Scientist: The target is an endonuclease/exonuclease/phosphatase domain-containing protein from an Acidobacteriota bacterium: MDRRVDPSRIVEVLRHIDADVVALQEVVGAGPEGSGQAEEIGAALGMGWVMACVRLLRQHQFGNVVLSRYPIVHHSQYELSWRTCEPRACQRADIELAGGQIVRIYNVHLGTAVLERRYQAGRLASYVHDHRVAPPKIILGDFNEWMRGLATRTLSSLFESVDIAAHLKRRRTYPGLFPVVHLDHIYYDGRVDVRSVEMPRTRKALMASDHLPLIADLRIGF

The starting minibinder, 64 residues long, is: MELRIFTATVEEALELAENGYGRRPAPYEEPEPWVVLIPSTVDGNEDDAGYTVAYAYPPRRRRR

The predicted pose of the binder on its target:
């Protein structure tokens, strides 16, 4: 018996975190059974949102969503699909902060195959290096790499990366498998000062995935 | 300017909820969204510029 993900459970997590920007992957959107997860989450939190529909799932839109407390003023969807692998995309949402200054959020979801991610890292780097899009640029999401991989190496060579391990080590939050599976998942270009990184934790979450949910507190300069 | 960002798959966020992360329910708010059109591009190509449907709400409160 299949169950749909209940957005109301997720809302409680997001209220507790109280983030200004939420970047989600694998979101079920509008379709025959309703308006989707993003609409319910956005309404419950009073946060604006935009979806990059990557494919259909049971006739519902499926893809990446950015929710923001601040106005979303521009959107771009970048093709990352490779061969017969599942469709993938990078979503860029431009967020207008107080004072009218813009930060660019790249919400990424890479594929699960190694050669697929190699292709995708090169494409992603090319998309983000567009000089017509001004920094600050923040790149995050699900990279599907739990160890040093080709995508991680490529992105680390081109962008500043958050030393997530150092931040978590100072807090002594989890020494076990965490350092192995928790690689840099946040990259940036421009004036960004990482004030803190937190991983919302349960023991089961740490065991289940090569992508870990992250909370980052940043100071953005312009 | 300070900015807090959270990222996860929906399944990961649900797993946090299932395992007790978070707190008791907050008061419900039921605002009506504004359906807005925001400028958009595909692959950054300005020749294919268009609009994407987005949703907006007035700001409710600042981070504590």
């Amino acid at each position: 018996m299949d169950r749909r993900v209940d957005p109301s459970r997720i809302v409680e997590v997001l209220r507790h975190i109280d983030a200004d920007v939420v970047a989600l992957q694998e979101v079920v959107g509008a379709g025959p059974e309703g308006s989707g997860q993003a609409e319910e989450i956005g309404a419950a939190l009073g946060m604006g949102w935009v979806m990059a529909c990557v494919r259909l799932l049971r006739q519902h839109q499926f893809g990446n969503v950015v929710l923001s407390r601040y106005p979303i003023v521009h959107h771009s969807q970048y093709e990352l699909s490779w061969r017969t692998c599942e469709p993938r995309a990078c979503q860029r949402a431009d967020i207008e902060l107080a004072g009218g200054q813009i930060v660019r959020i790249y919400n990424v979801h890479l594929g699960t195959a190694v050669l697929e991610r190699r292709y995708q890292a090169g494409r992603l780097a090319s998309y983000v290096h567009d000089h017509r899009v001004a920094p600050p640029k923040i790149i995050l999401g699900d990279f599907n790499e739990w160890m040093r991989g080709l995508a991680t190496r490529t992105l680390s060579s081109l962008f500043e990366s958050v030393d997530i391990a150092a931040h978590l080590k100072r807090r002594r939050t989890y020494p076990g498998l965490f350092p192995v599976v928790h690689l840099d998942h946040i990259y940036y270009d421009g004036r960004v000062d990482v004030r803190s990184v937190e991983m919302p934790r349960t023991r089961k979450a740490l065991m289940a995935s090569d992508h870990l949910p992250l909370i980052a507190d940043l100071r953005i300069g312009f | 300017m300070e900015l807090r960002i959270f990222t996860a798959t929906v399944e990961e966020a649900l797993e946090l909820a299932e395992n007790g992360y978070g707190r008791r329910p907050a008061p419900y708010e039921e605002p009506e969204p504004w359906v807005v059109l925001i400028p958009s591009t595909v692959d950054g190509n300005e020749d294919d510029a268009g609009y994407t449907v987005a949703y907006a709400y007035p700001p409710r409160r600042r981070r504590r």

Where does it sit?

Colleague: Its first strand pairs between two target strands, around Val21 and Ala216. Its helix lies against the target's Ile10, Val13 and Pro213, and its later strands pair with the target's His75 and Trp49. All structures and outcomes here come from computation, not experiment.

Scientist: In the first round, would you estimate that E12R+S40R+A54I strengthens, weakens or preserves binding?

Colleague: Weakens, by this estimate, and no reliable binding mode emerges. The binder's Glu12 had hydrogen-bonded to target Ser209 and His211, while its Ser40 and Ala54 touched target His75 and Val50. Larger replacements may not fit, but I can't single one out.

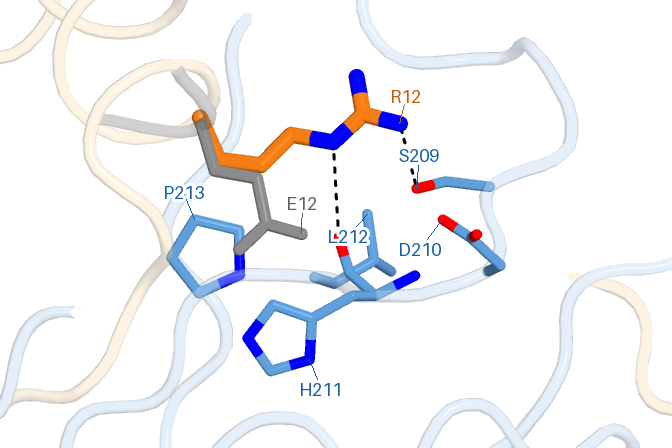
E12R near target Ser209 and His211, with the old side chain gray, the new one orange and target residues blue. Dashes in these pictures mark polar contacts in a single prediction; some don't hold up in repeat predictions, and the text doesn't count them.

Scientist: Which way does predicted binding move with I5V+R61E?

Colleague: Upward, so this becomes the incumbent, our best design so far. In the binder's first strand, Val5 keeps its backbone bond to target Ala216 and trades contact with Val21 and Ile138 for packing against that alanine. The smaller hydrophobic side chain may fit better, though the binder's loop position 61, without lasting contacts either way, could contribute.

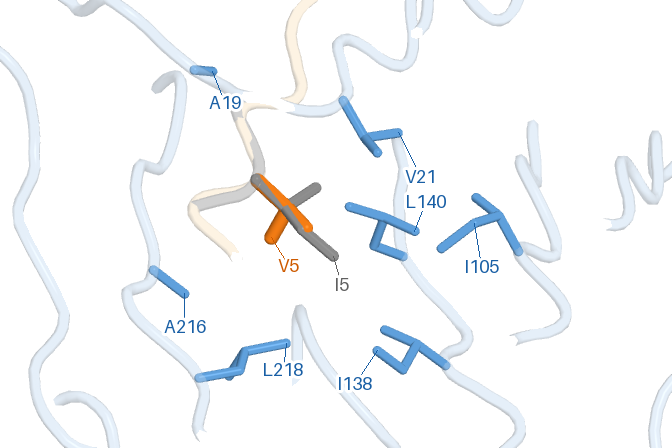
I5V among target Val21, Leu140, Ala216 and Leu218.

Scientist: Is L16M+D43E+Y57F a downgrade from the incumbent?

Colleague: Yes, a predicted downgrade. Binder Met16 keeps leucine's contacts, but Phe57 lacks the hydroxyl that bonded to target Ala43's backbone. The binder's longer Glu43 gains a salt bridge to target Arg123 while losing the bond to Glu79's backbone. Either lost bond might matter.

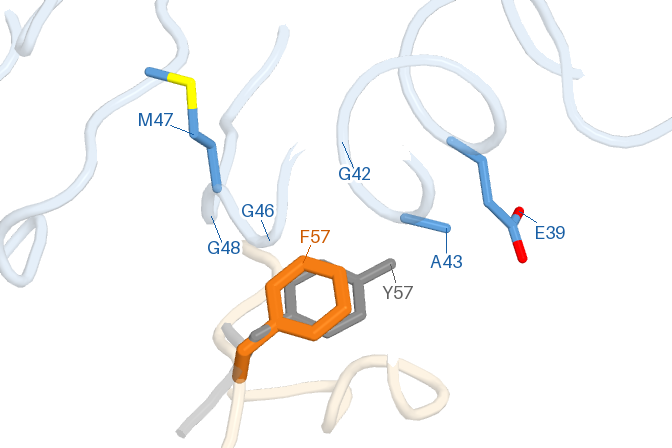
Y57F beside target Gly42, Ala43 and Met47.

Scientist: Does R4F+R23E+P25A retain, exceed or fall short of the incumbent's binding?

Colleague: It exceeds it in the prediction, and all three carry forward. Binder Phe4 preserves the strand pairing and rests against target Asp217, giving up arginine's salt bridge there. The binder's loop residues Glu23 and Ala25 only graze the target near Glu12. These contacts don't explain the gain.

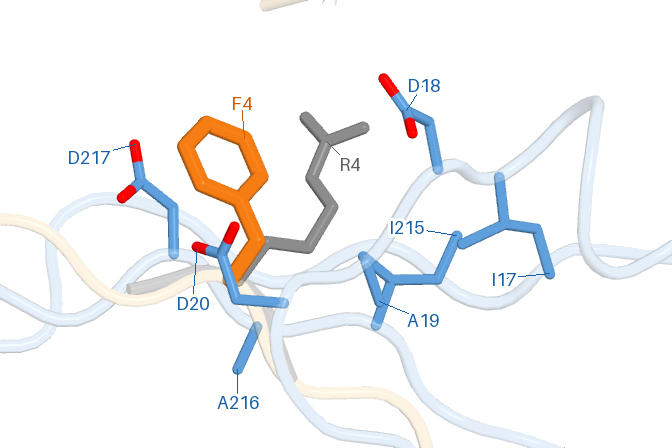
R4F near target Ile17, Asp20 and Asp217.

Scientist: True or false: S40V+D43E would cost some binding.

Colleague: True, binding is predicted to drop. Binder Val40 has less contact with target His75 than serine did, and Glu43 again exchanges the bond to target Glu79 for a salt bridge to Arg123. Backbone pairing with target Trp49 also goes, suggesting a disturbance of the neighboring strand.

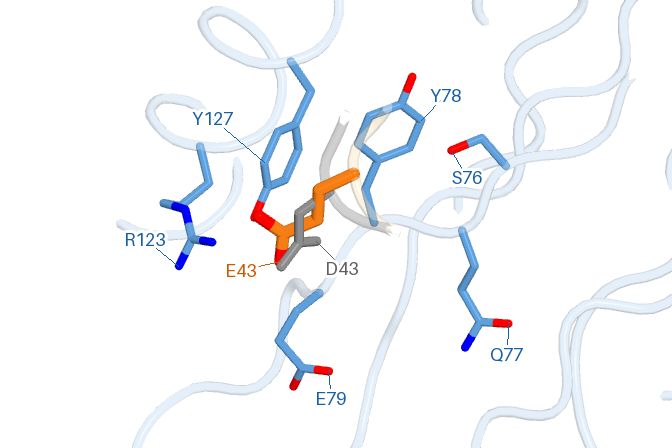
D43E near target Glu79, Arg123 and Tyr127.

Scientist: Is F6W+A8Y+R62Q bad news for binding?

Colleague: Very bad news in the model, with no dependable placement. The binder's Phe6 had nestled among target Leu14, Ile17 and Ile215, and its Ala8 against Pro213, so larger rings may overcrowd the strand. Glutamine also removes the charge that paired binder Arg62 with target Asp20.

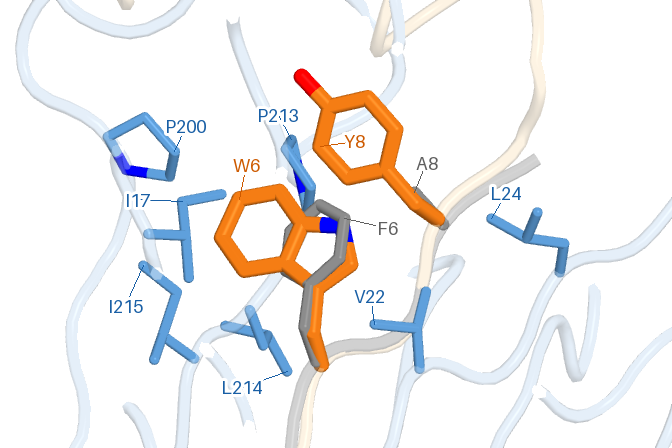
F6W and A8Y near target Ile17, Pro213 and Ile215.

Scientist: What is your estimate for T9Q+E23R+R64Y: stronger, weaker or preserved?

Colleague: Much weaker, by this estimate. Binder Gln9 adds hydrogen bonds to target His109 and Asp142, but nearby strand packing on Leu140 and Leu214 disappears. In the binder's loops, Arg23 hardly touches the target, and Tyr64 loses arginine's hold on target Ile17 and Asp18. The new bonds apparently don't compensate.

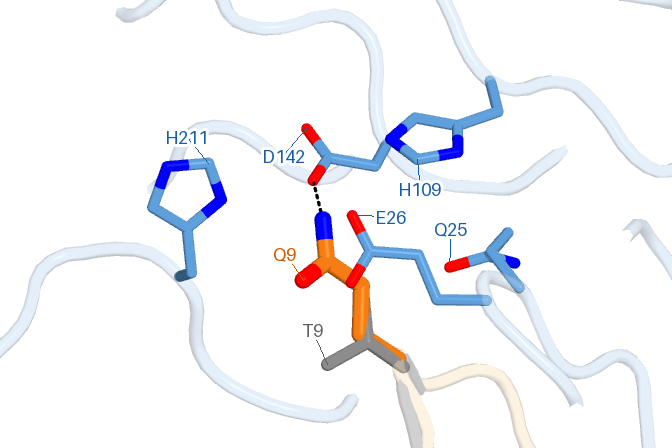
T9Q near target Gln25, His109 and Asp142.

Scientist: In which direction does T9N+A13M+L16W shift binding?

Colleague: No clear shift is predicted, so the incumbent stays. Binder Asn9 hydrogen-bonds to target Asp142. On the binder's helix, Met13 reaches target Ile10, Leu14 and Leu24, while Trp16 swaps Pro200 for Leu212. Binder Thr7 loses its backbone bond to target Leu214, so gains and losses may cancel.

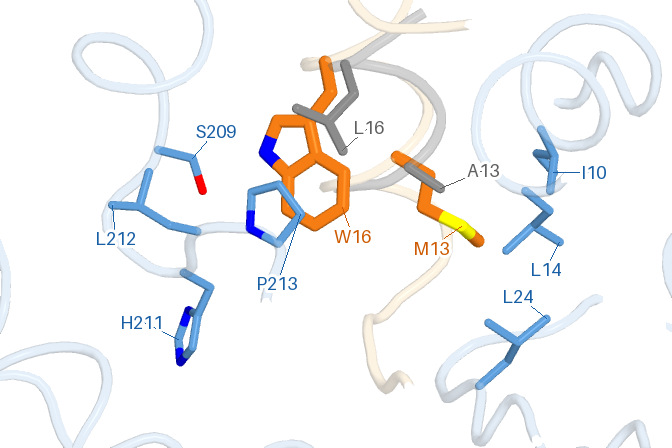
L16W and A13M near target Ile10, Leu24 and Leu212.

Scientist: Should L16E+R62Y be considered a downgrade?

Colleague: Yes, a large one in the prediction. Binder Glu16 brings charge to a hydrophobic patch and loses leucine's contact with target Pro213. Binder Tyr62 forfeits the salt bridge to target Asp20 and the hydrogen bond to Tyr70. Both are plausible costs.

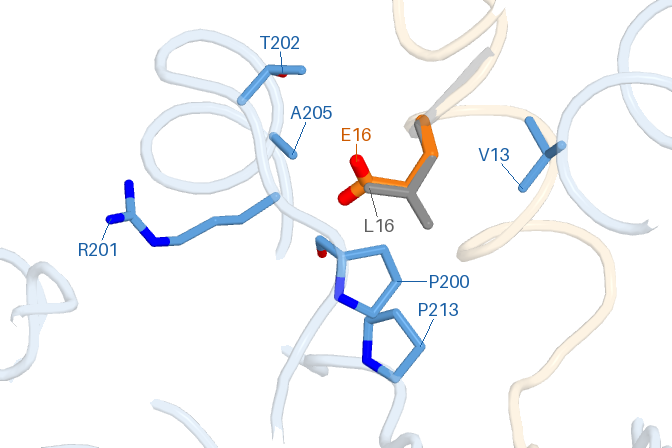
L16E near target Val13, Pro200 and Pro213.

Scientist: Does A56V+R64K match, exceed or fall short of the incumbent?

Colleague: Its computed binding falls far short. Binder Lys64 stays positive but loses arginine's contacts with target Ile17 and Asp18, so charge alone seems insufficient. Binder Val56 only brushes target Gly48, as alanine did, yet nearby packing on Val50 and His75 is lost, so it may share the blame.

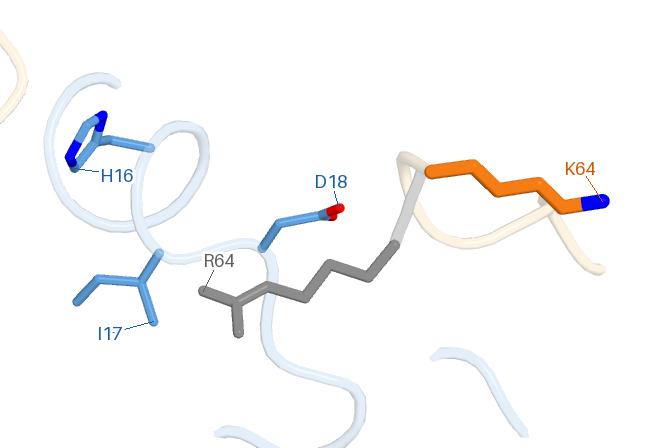
R64K near target Ile17 and Asp18.

Scientist: True or false: F4R+V5Y would sacrifice some binding.

Colleague: True, and the predicted loss is large. Binder Arg4 restores the salt bridge to target Asp217. Binder Tyr5 reaches target Val21 and Ile105, but its strand neighbors lose packing on Ala98, Val21 and Leu140. The ring may be too bulky for this hydrophobic space.

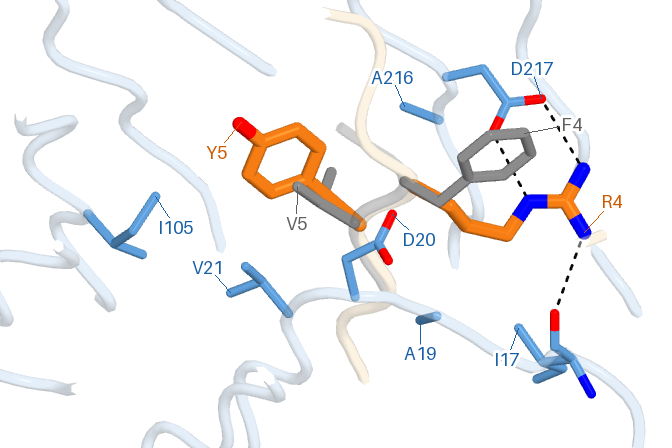
V5Y and F4R near target Val21, Ile105 and Asp217.

Scientist: Does M1V+D43Y spell bad news?

Colleague: Yes, modelled binding declines. At the binder's tip, Val1 trades target Ala98 for Phe222. Binder Tyr43 gains contacts with target Ser126 and Asp130 but loses the bonds to Gln77 and Glu79, and nearby bonds to Ser76 and Arg132 go too. That loop seems to suit the short aspartate.

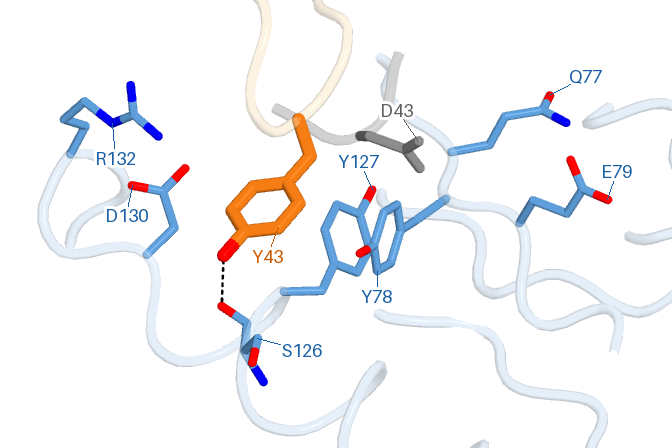
D43Y near target Gln77, Ser126 and Tyr127.

Scientist: Would T7Y+R24W+A54L strengthen, weaken or preserve binding?

Colleague: Weaken it greatly, by this estimate, leaving no trustworthy pose. Binder Thr7 had hydrogen-bonded to target Ala23 and Gln25, where tyrosine probably lacks room. The binder also loses Arg24, which formed a salt bridge with target Glu12, and gains bulk beside target Val50.

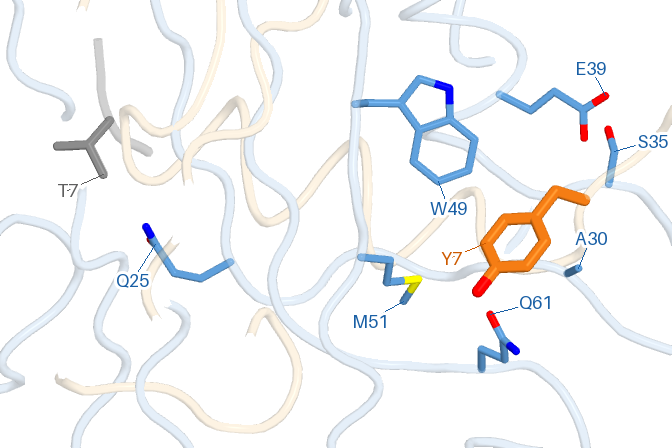
T7Y laid onto the earlier design's pose, near target Gln25, Trp49 and Met51.

Scientist: Which direction does binding take with L3A+F6P+Y21F?

Colleague: Sharply downward in the prediction, and the binder's position becomes uncertain. Binder Phe6 had backbone bonds to target Val21 and Ala23, and proline has no amide hydrogen to donate. Binder Ala3 probably also sacrifices leucine's packing on target Tyr70. Binder Tyr21 had packed by target His16, which phenylalanine might still manage.

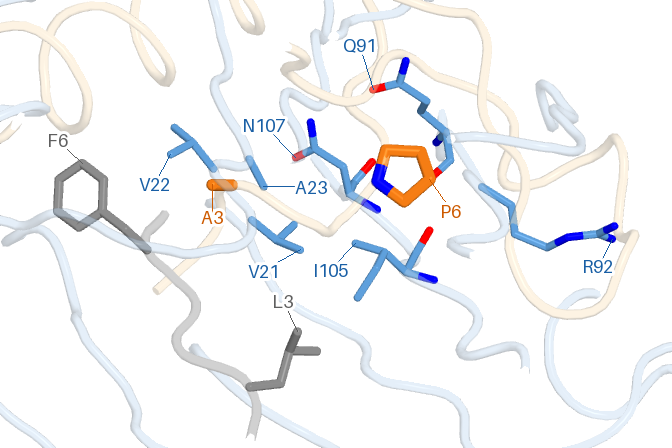
F6P and L3A near target Val21, Val22 and Ala23.

Scientist: Is I38V+R63K a step down?

Colleague: No, essentially a lateral move in predicted binding, and the incumbent stays. The binder's Val38 still touches target His74, trading Ile72 and His75 for Val73. Its Lys63 loses arginine's bond to target Arg15's backbone. These conservative replacements seem tolerated together.

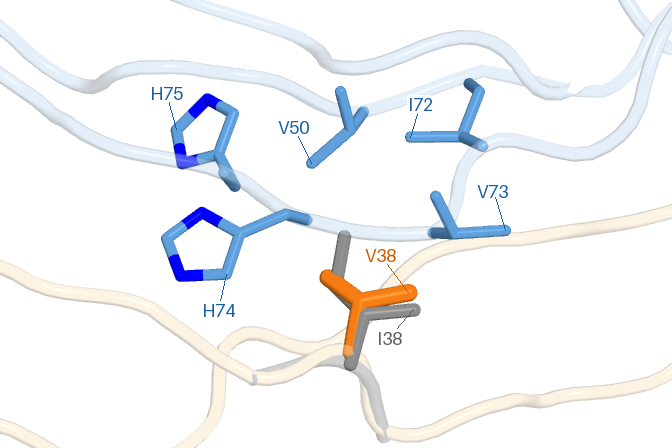
I38V beside target Ile72, His74 and His75.

Scientist: Does E30A+W34T+V35I retain, exceed or fall short of the incumbent's binding?

Colleague: It exceeds it, as modelled, and becomes the incumbent. Binder Ala30 removes a negative charge near target Glu40, plausibly easing repulsion, and the binder's tail gains backbone bonds to target Asp18. Binder positions 34 and 35 make no lasting contact before or after, though they could act through the fold.

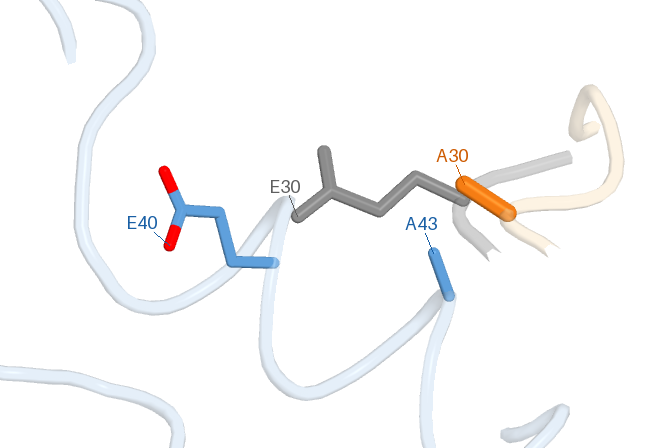
E30A near target Glu40 and Ala43.

Scientist: True or false: F4R+T7V+I38V would cost binding.

Colleague: True, a loss is predicted. Binder Val7 resembles threonine in shape but cannot make its side-chain bonds to target Ala23 and Gln25, a likely cost. Binder Arg4 regains the salt bridge to target Asp217, while its neighbor Val5 loses packing. Binder Val38 lets go of target His75.

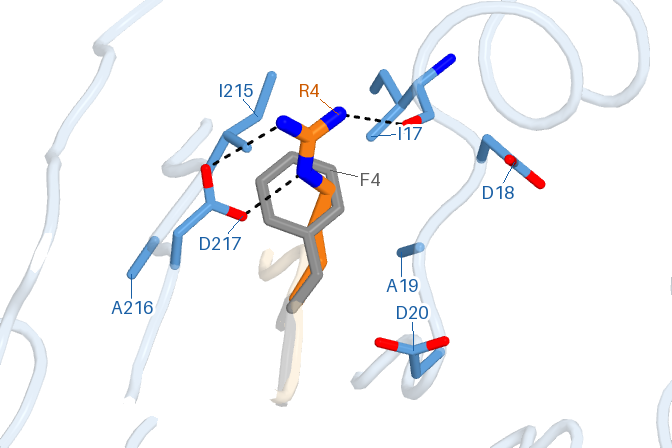
F4R near target Ile17, Asp20 and Asp217.

Scientist: Which design comes out best overall?

Colleague: The one carrying R4F+I5V+R23E+P25A+E30A+W34T+V35I+R61E, with a confidently modelled interface and far better predicted binding than the start: MELFVFTATVEEALELAENGYGERAAPYEAPEPTIVLIPSTVDGNEDDAGYTVAYAYPPRERRR

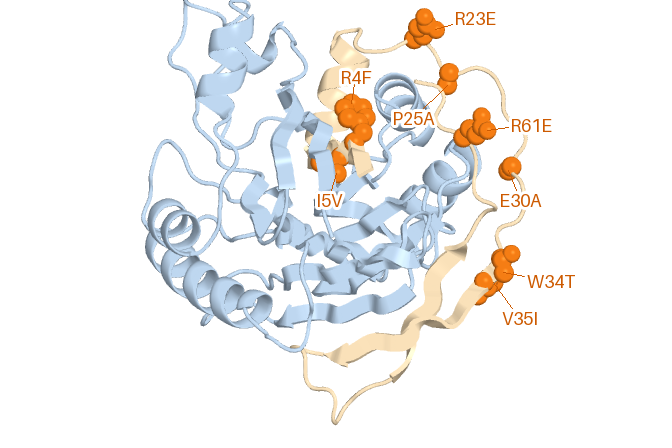
The final complex, with the target pale blue, the binder pale orange and side chains differing from the start as orange spheres.

Scientist: What does this target want from a binder?

Colleague: The predictions favor a first strand that pairs with the target on both sides. Along it, the binder does best with Leu3, Phe4, a compact hydrophobic Val5, Phe6 against the target's hydrophobic patch, Thr7 bonding to target Gln25, and a small Ala8.

Elsewhere on the binder, they favor Glu12 by target His211, a hydrophobic residue at 16, Asp43 reaching target Glu79's backbone, and arginines at 62 and 64 by target Asp20 and Asp18.

They disfavor proline in that first strand, bulkier residues at binder positions 5 to 8, charge at 16, and perhaps an acid facing target Glu40. Extra contacts alone don't ensure better predicted binding. Since every round combines replacements, each single-position preference remains an inference.